User: The target is an aspartyl protease from unclassified Euryarchaeota, and its most distinctive site residue is the aspartate of the family's Asp-Thr-Gly motif. I'm starting from an antibody Fv.

Target: MGIVHCNATLFSPDRSRSAAIELLVDTGSTLTWVPEEIATELGVRPSGIGEFQTGDGKTIHRPIGEAPLEVAGRRLTVPIAFARPEDARVLGVTAMEILTLVVDPVTRSLSATGRYLFLRLAA

Starting Fv: VH: EVKLEESGGGLVQPGGSMKLSCATSGFDFNKYTFDWVRQSPEKGLEWVAEIDNKGMGYATYYAESVKGRFTISRDDSKRRVYLQMNTLRAEDTGIYYCTGRLSRFGAFLYWGQGTLVTVSA VL: DVVMTQTPLSLPVSLGNQASISCRSSQSLLEKQGFNFLHWYLQKPGQSPKLLIYKASNRASGVPDRFSGSGSGTDFTLKISRVEAEDLGVYFCSQLLQLPYTFGSGTKLEIK

Computed backbone of the complex, before any changes:
């Protein structure tokens, strides 16, 4: 399939303002990485510092937080990292699961299933 | 310590079958994408197949020269990658490497030592 | 398919001198966020390839700073500022932007 990109909309905490961003779909990333400048302009504040291992094994630290994100017509608050200009901007695994996103192998695009997994015990 | 160890290579006649295995340790297998890359004197390094992680639905991709004949698979619980090779041809001869990348965004970061596959009558 | 062309195929060099290896791709390797999906590997005699430079210019862990990568789009260069005996082997470039992933034919670095 190669590299897959998606269009996303990042929202301010009260959802009154937004900005379009383009993200690289990266299932190797736990968090979604959004541009720091855009998140800051929207008033999205860090809630902590995350430690991350880069693809070459180096360790970096970046601010982390949460923000509403819309992809493929679904919008929910997801955990994020604040990407510096040299960082990749990526849609991570937690956002994909929260928004029920799957990659369609034919169209090479994201779509939402609208379904969550839940373990239930049958009688 | 990161390890990838290929096994299952050897001599096989044209039209035969062979299954390669790659045992891994020392890293978070579940997050990695795995590829098979082969090397021969005539063609150099040649990408063969890729299997993505669970988050990408374990999607598989194949070089055109092996499509329909080879099957890549993974067993996350055993931390192993496999390559089933059917209808083998002389041009499939080479050293087969198991490689790991942290996602489709990463380079081929981890390489095993390789296992030799010789397809000869 | 993206064709990767390496030059030279053989590069004799004196120890301590600079070496320069070129890799050209038939299509741009620059993705929308500005990353070049061009990687360099070194295969020492009797060993498997090892990642040297990723995304055109980033050294892999443990790689000495005498190695540097540069370039963007279709034209990439690997430089070794002061060649040491341990640098001998075959250098490969690869593109991992588009399937099928493809490699250059290799550049053999050898002592003059």
């Amino acid at each position: 399939m190669g590299i897959v990109h998606c269009n996303a909309t990042l929202f301010s905490p009260d959802r009154s303002r937004s900005a379009a961003i383009e993200l690289l779909v990266d299932t190797g990333s736990t968090l979604t990485w959004v541009p720091e400048e855009i998140a800051t302009e929207l008033g999205v504040r860090p809630s902590g510092i995350g430690e991350f291992q880069t693809g070459d094994g180096k360790t970096i630290h970046r601010p982390i937080g949460e923000a509403p994100l819309e992809v493929a017509g679904r919008r929910l608050t997801v955990p994020i990292a604040f990407a510096r200009p040299e960082d990749a901007r990526v849609l991570g695994v937690t956002a994909m699961e929260i928004l029920t996103l799957v990659v369609d192998p034919v169209t090479r695009s994201l779509s939402a299933t609208g379904r969550y997994l839940f373990l239930r015990l049958a009688a | 310590e990161v390890k990838l160890e290929e096994s299952g290579g050897g001599l096989v006649q044209p039209g035969g079958s062979m299954k390669l295995s790659c045992a891994t340790s020392g890293f978070d297998f579940n997050k990695y994408t795995f590829d098979w890359v082969r090397q021969s004197p005539e063609k150099g390094l040649e990408w063969v197949a890729e299997i993505d992680n669970k988050g990408m639905g374990y999607a598989t991709y194949y070089a055109e020269s092996v499509k329909g004949r080879f099957t890549i698979s993974r067993d996350d619980s055993k931390r192993r990658v496999y390559l089933q090779m059917n209808t083998l041809r002389a041009e499939d001869t080479g050293i087969y490497y198991c490689t790991g990348r942290l996602s489709r965004f990463g380079a081929f970061l981890y390489w095993g030592q390789g296992t030799l596959v010789t397809v000869s009558a | 398919d993206v064709v990767m062309t390496q030059t030279p195929l053989s590069l004799p060099v004196s120890l301590g001198n600079q070496a320069s290896i070129s890799c050209r791709s038939s299509q741009s390797l620059l993705e929308k966020q500005g990353f070049n999906f061009l990687h360099w590997y070194l295969q020492k005699p009797g060993q498997s390839p090892k990642l040297l430079i990723y995304k055109a210019s980033n050294r892999a862990s443990g790689v000495p700073d005498r190695f540097s990568g540069s370039g963007s789009g279709t034209d990439f260069t690997l430089k070794i500022s002061r060649v040491e005996a341990e640098d001998l082997g075959v250098y490969f470039c690869s593109q991992l932007l588009q399937l099928p992933y493809t490699f250059g034919s290799g550049t053999k670095l050898e002592i003059k």

How should I read the results?

Expert: Every structure and every effect on binding here is computed, with no experiment behind it. Numbering runs sequentially along each chain, making that aspartate Asp26. Each design mutates the parent sequence, meaning the best so far, and is compared with it.

User: I'm planning heavy-chain Leu109His with light-chain Ser61Arg. What happens to binding?

Expert: Predicted binding stays put, and so does the parent sequence. In CDR-H3, Leu109 grazes target Gly55, whereas histidine hydrogen-bonds to its backbone and packs on target Asp56. The CDR-L2 arginine only skims the target. Light-chain Leu97 loses its packing on target Ile3, perhaps offsetting the gains.

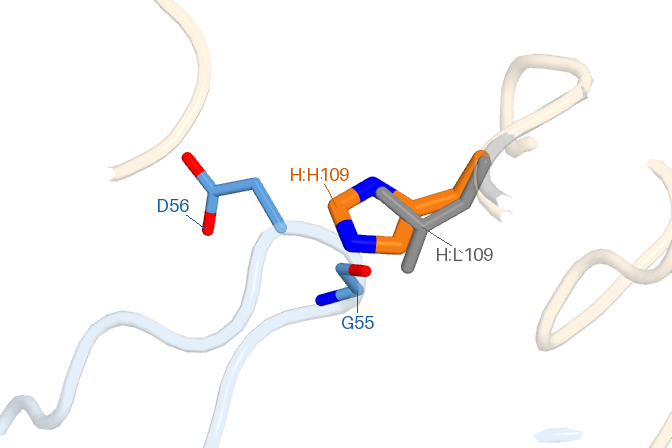
Heavy-chain Leu109His near target Gly55 and Asp56, with the old side chain gray, the new one orange and target residues blue. Throughout, dashed lines are the polar contacts of just the one model drawn; a bond that most other predictions lack is treated as absent in the text.

User: Determine whether binding rises after heavy-chain Met56His and Phe105Arg.

Expert: No, it is predicted to fall sharply. Met56 in CDR-H2 rests on target Thr27 and Val103, and Phe105 in CDR-H3 on target Leu24 and Ala88. Polar replacements probably suit these largely nonpolar surfaces poorly, but the variant has no reliable pose to show how.

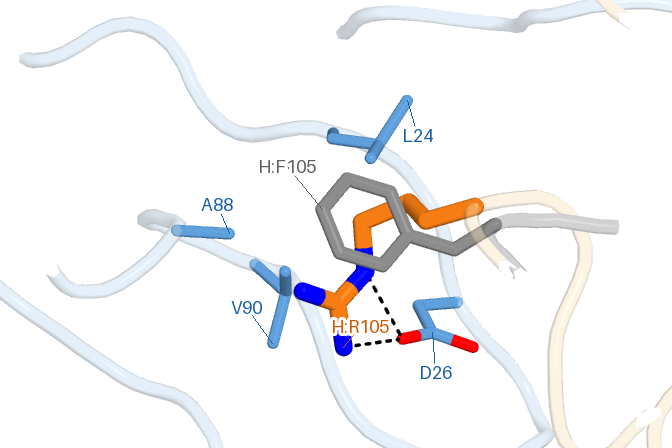
Heavy-chain Phe105Arg with target Leu24, Asp26, Ala88 and Val90.

User: What's the likely effect of heavy-chain Asn53Ala with light-chain Lys32Phe and Leu97Ser?

Expert: Likely a large loss in predicted binding. Asn53 in CDR-H2 hydrogen-bonds to target Thr27, Lys32 in CDR-L1 forms a salt bridge with target Glu22, and Leu97 in CDR-L3 packs on target Ile3. Each replacement removes the chemistry behind its contact, and the model cannot place the variant confidently.

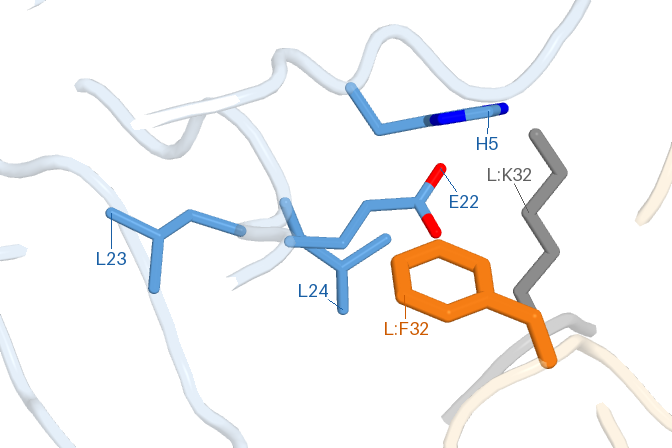
Light-chain Lys32Phe with target His5, Glu22 and Leu24.

User: Light-chain Leu97Ile: keep or toss, binding-wise?

Expert: Either. Predicted binding is about the same, so leucine stays. Isoleucine, branching closer to the backbone, only brushes target Gly2 and Ile3, while light-chain Arg59 gains a backbone hydrogen bond to target Lys58. Snug packing here seems dispensable.

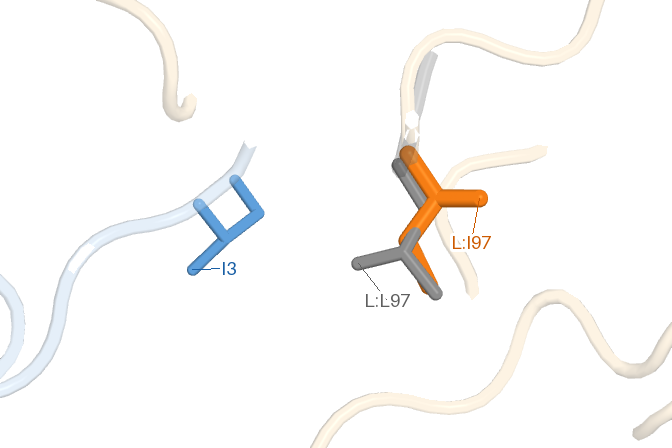
Light-chain Leu97Ile beside target Ile3.

User: Would one anticipate heavy-chain Gly55Pro with light-chain Phe35Ser and Arg59Thr to bind less well than the parent sequence?

Expert: Yes, weaker binding is predicted, with no dependable pose. The glycine and arginine have only glancing contacts, but Phe35 in CDR-L1 lies against target Asp87 and Ala88. Losing that ring could hurt, as could stiffening CDR-H2 with proline.

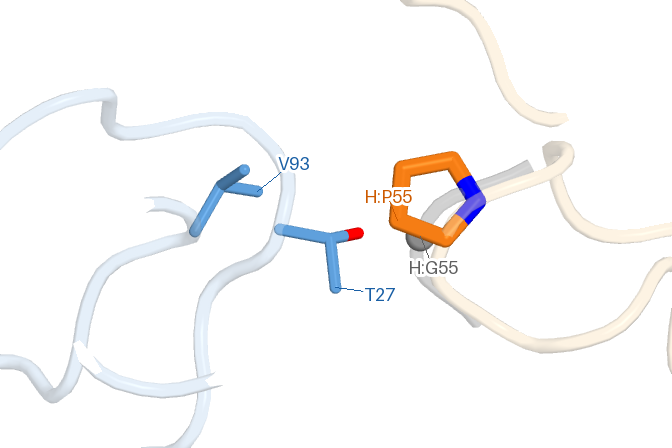
Heavy-chain Gly55Pro near target Thr27 and Val93.

User: I'm planning light-chain Lys32Arg and Gln33Leu. What happens?

Expert: Predicted binding decreases, and the pose is uncertain. Arginine keeps the charge that pairs with target Glu22 but changes its shape. Leucine cannot make Gln33's side-chain hydrogen bonds to the backbone of target Glu22 and Arg89. Either mutation could be responsible.

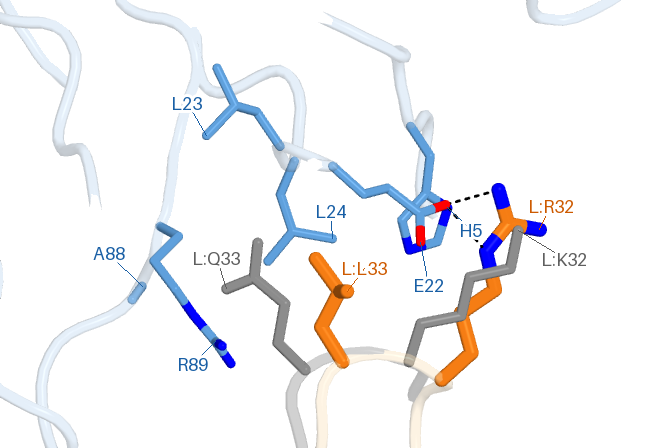
Light-chain Gln33Leu and Lys32Arg with target His5, Glu22 and Arg89.

User: Determine whether binding rises after heavy-chain Leu102Ile and Ser103Thr with light-chain Glu31Asp.

Expert: No, it falls in the prediction, without a trustworthy pose. Ser103 hydrogen-bonds to target Asp26 and Glu31 to target His5, while Leu102 hardly makes contact. Adjacent beta-branched residues may strain CDR-H3, and aspartate has less reach than glutamate.

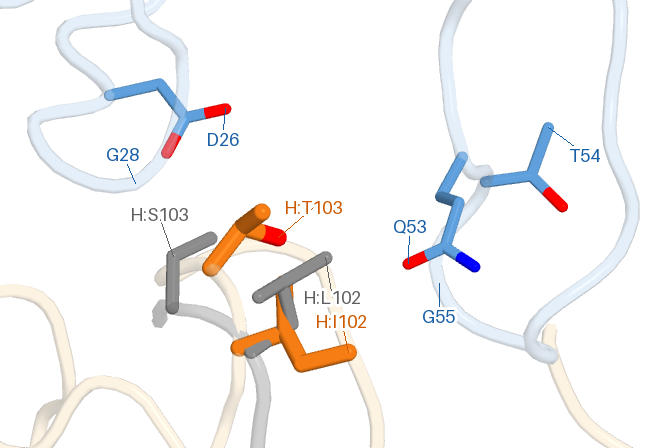
Heavy-chain Ser103Thr and Leu102Ile with target Asp26, Gly28 and Gln53.

User: What's the likely effect of heavy-chain Arg104Tyr, Gly106Met and Ala107Pro?

Expert: Likely no real change in predicted binding, so none is kept. In CDR-H3, Arg104 hydrogen-bonds to target Gly2's backbone. Tyrosine instead bonds to the backbone of target Val4 and Val25 and packs on Ile3. Methionine reaches target Gly55, and proline makes no steady contact. However, heavy-chain Phe105 leaves target Ala88 and light-chain Leu97 leaves Ile3, so the changes may cancel.

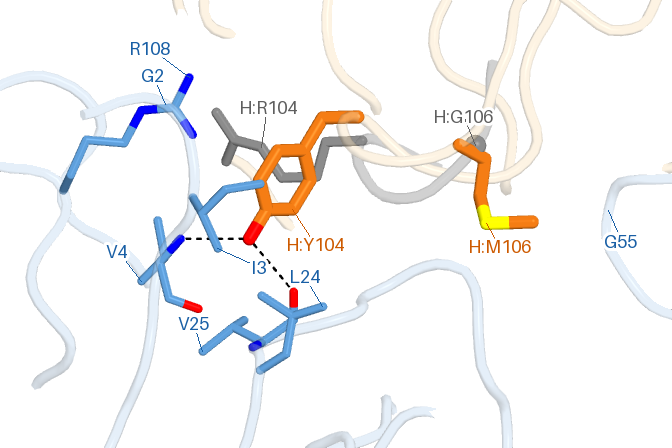
Heavy-chain Arg104Tyr and Gly106Met with target Gly2, Ile3, Val4, Val25 and Gly55.

User: Light-chain Lys32Tyr: keep or toss?

Expert: Toss; predicted binding worsens greatly, and no convincing pose emerges. Lysine packs on target His5 and Glu22 and pairs with the glutamate's charge, which a neutral ring cannot do. This lone mutation isolates the position. Considering the earlier phenylalanine and arginine designs too, both lysine's charge and its slender shape may matter.

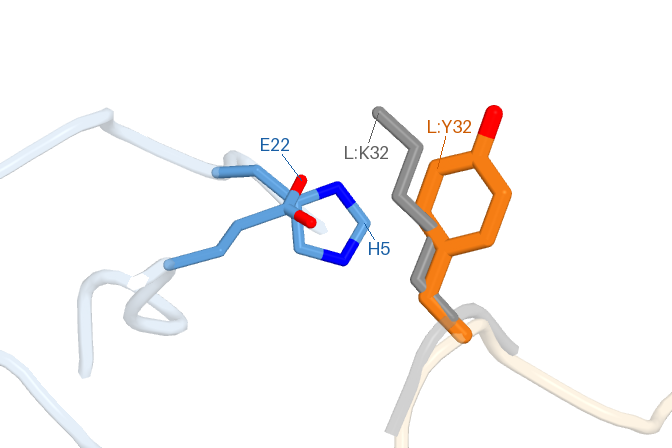
Light-chain Lys32Tyr beside target His5 and Glu22.

User: Would one anticipate heavy-chain Leu102Gly with light-chain Glu31Asp to bind less well?

Expert: No, comparable binding is predicted, and the parent sequence stands. Glycine gives up little, since leucine only grazes the target. Aspartate loses the hydrogen bond to target His5, while heavy-chain Lys31 gains packing on target Gly28. Glu31Asp is tolerated here, which suggests it does not explain the earlier loss by itself.

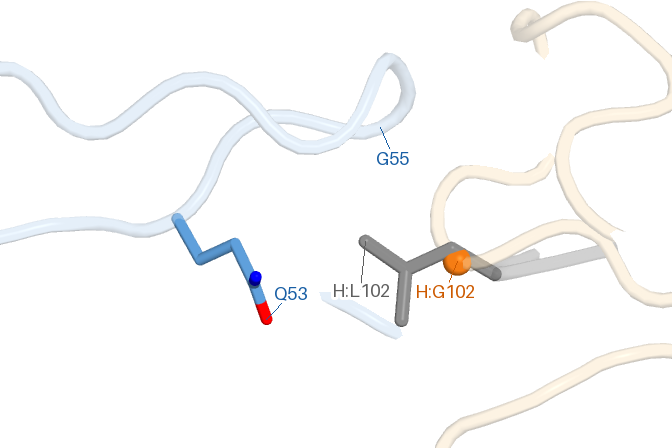
Heavy-chain Leu102Gly near target Gln53 and Gly55.

User: I'm planning heavy-chain Met56Arg and light-chain Glu31Lys. What happens?

Expert: Predicted binding decreases steeply, with no reliable pose. Arginine brings charge to methionine's spot against target Thr27 and Val103, and lysine reverses the charge facing target His5. Both are plausible causes.

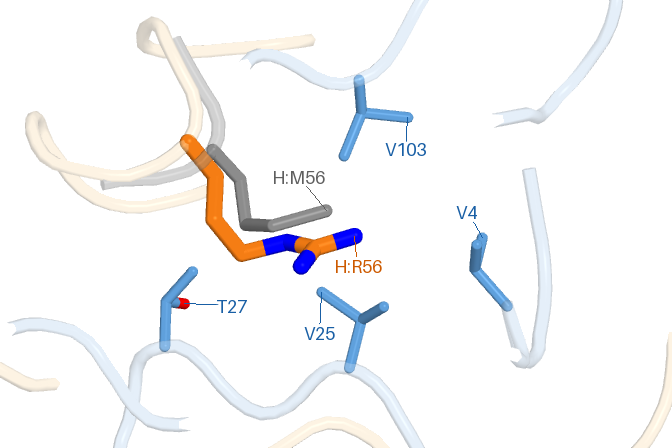
Heavy-chain Met56Arg, laid onto the parent sequence's pose, with target Val25, Thr27 and Val103.

User: Determine whether binding rises after heavy-chain Arg104Ser.

Expert: Yes, it is predicted to rise, making this the new parent sequence. Serine gives up the bond to target Gly2 and lightly touches target Ile3, Val25 and Asp26. Heavy-chain Glu50 gains a hydrogen bond to target Met1's backbone, and heavy-chain Met56 now packs on Met1. A small side chain may let the target's N-terminus settle closer, room that neither arginine nor tyrosine would leave.

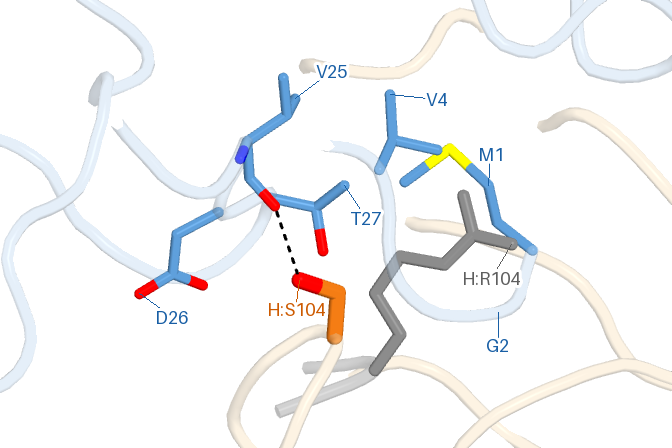
Heavy-chain Arg104Ser with target Met1, Gly2, Val25 and Asp26.

User: What's the likely effect of light-chain Gln33Arg, Phe35Arg and Tyr101Asp?

Expert: Likely a large predicted loss, with the pose unresolved. Gln33 bonds to the backbone of target Glu22 and Arg89, Phe35 covers target Asp87 and Ala88, and Tyr101 in CDR-L3 bonds to the backbone of target Met1 and Gly2. Added arginines may crowd this area or repel Arg89, though no single cause is isolated.

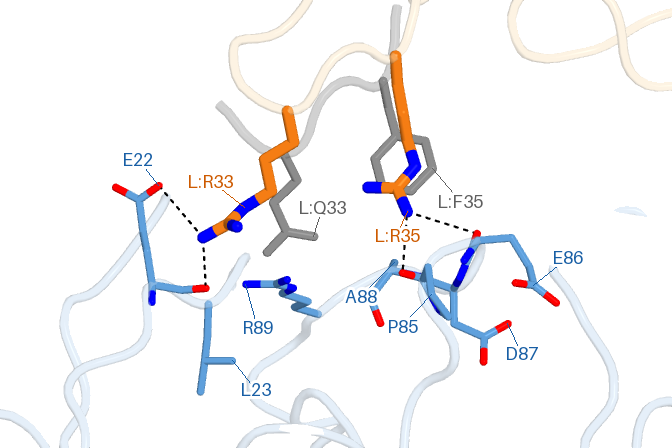
Light-chain Gln33Arg and Phe35Arg with target Glu22, Asp87, Ala88 and Arg89.

User: Heavy-chain Asp52Asn with light-chain Leu96Phe and Leu99Pro: keep or toss?

Expert: Keep; predicted binding improves, and all three join the parent sequence. In CDR-L3, proline retains leucine's packing on target Met1 and adds Gly2. Asn52 brushes Met1 as aspartate does, while Phe96 loses leucine's faint contact with target Ile3. Heavy-chain Tyr61 swaps packing on target Pro105 for a hydrogen bond to its backbone, and light-chain Leu97 lets go of Ile3. Proline may shape the loop usefully, but the credit belongs to the set.

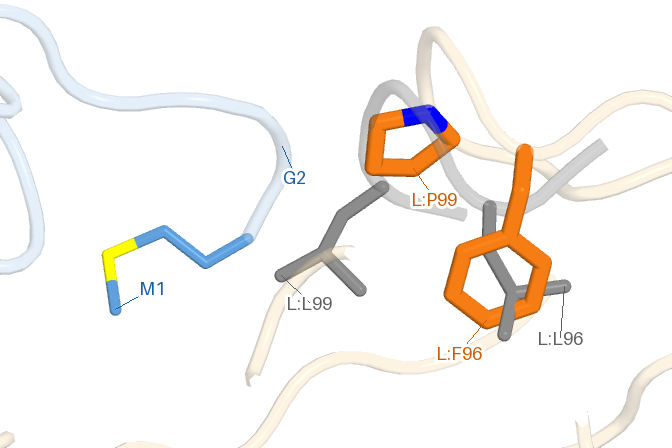
Light-chain Leu99Pro and Leu96Phe with target Met1 and Gly2.

User: Would one anticipate heavy-chain Asp28Glu with light-chain Phe35Tyr to bind less well?

Expert: Yes, weaker binding is predicted. Neither acid in CDR-H1 holds a target contact. Tyrosine adds hydrogen bonds to the backbone of target Asp87 and Ala88 but loses phenylalanine's packing on Glu86 and Asp87, and light-chain Pro99 slips off target Gly2. The new bonds may not repay the lost packing.

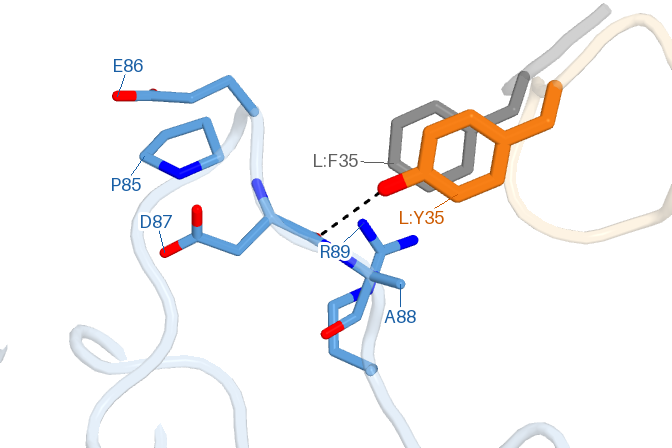
Light-chain Phe35Tyr with target Glu86, Asp87 and Ala88.

User: I'm planning heavy-chain Leu109Ala and light-chain Tyr101Gly. What happens?

Expert: Predicted binding increases greatly, and both are kept. Alanine preserves leucine's packing on target Asp56. Glycine drops tyrosine's bond to target Gly2, and light-chain Tyr54 loses hold of Asp56. Meanwhile the heavy chain gains: Tyr32 bonds to target Gly55's backbone, Asn53 packs on target Thr27, and Ser104 makes a backbone hydrogen bond to target Asp26. Trimming bulk may let the heavy chain seat more closely, though neither mutation is tested alone.

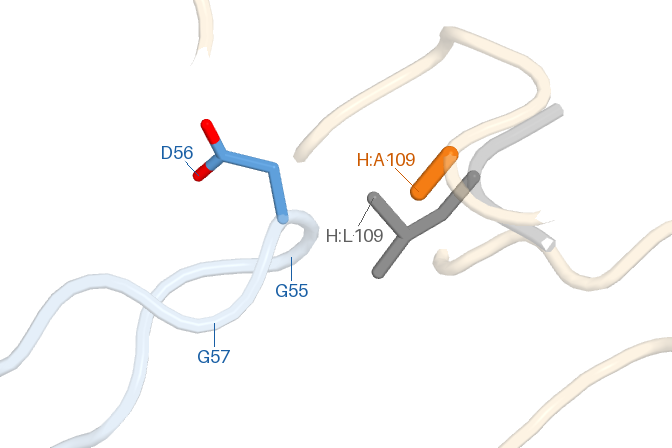
Heavy-chain Leu109Ala with target Gly55, Asp56 and Gly57.

User: Which design is best overall?

Expert: That last one, predicted to bind far better than the start, with a confidently modelled interface. It carries heavy-chain Asp52Asn, Arg104Ser and Leu109Ala, and light-chain Leu96Phe, Leu99Pro and Tyr101Gly.

Final Fv: VH: EVKLEESGGGLVQPGGSMKLSCATSGFDFNKYTFDWVRQSPEKGLEWVAEINNKGMGYATYYAESVKGRFTISRDDSKRRVYLQMNTLRAEDTGIYYCTGRLSSFGAFAYWGQGTLVTVSA VL: DVVMTQTPLSLPVSLGNQASISCRSSQSLLEKQGFNFLHWYLQKPGQSPKLLIYKASNRASGVPDRFSGSGSGTDFTLKISRVEAEDLGVYFCSQFLQPPGTFGSGTKLEIK

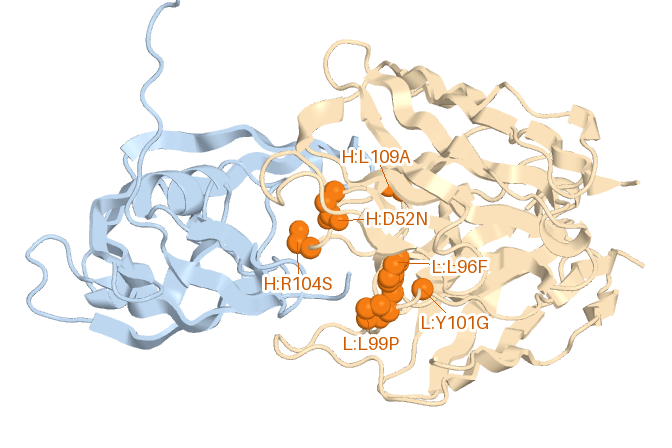
The final complex, with the target pale blue, the binder pale orange and side chains that differ from the start as orange spheres.

User: What does this target want from a binder?

Expert: The predictions favor small polar partners at target Asp26 and Thr27, supplied by heavy-chain Ser104 and Asn53. They favor nonpolar packing from heavy-chain Met56 on target Met1, Thr27 and Val103, and from light-chain Pro99 on Met1 and Gly2. On the light chain they also favor Lys32 against target Glu22, Gln33 bonding to the backbone nearby, and Phe35 across target Glu86 to Ala88.

The clearest single lessons are to keep that lysine and to stay small at heavy-chain 104. Small residues at heavy-chain 109 and light-chain 101 are favored as a pair. Avoid an aromatic ring in place of the lysine and, more tentatively, charges at the nonpolar contacts or hydrogen bonds bought at the cost of packing.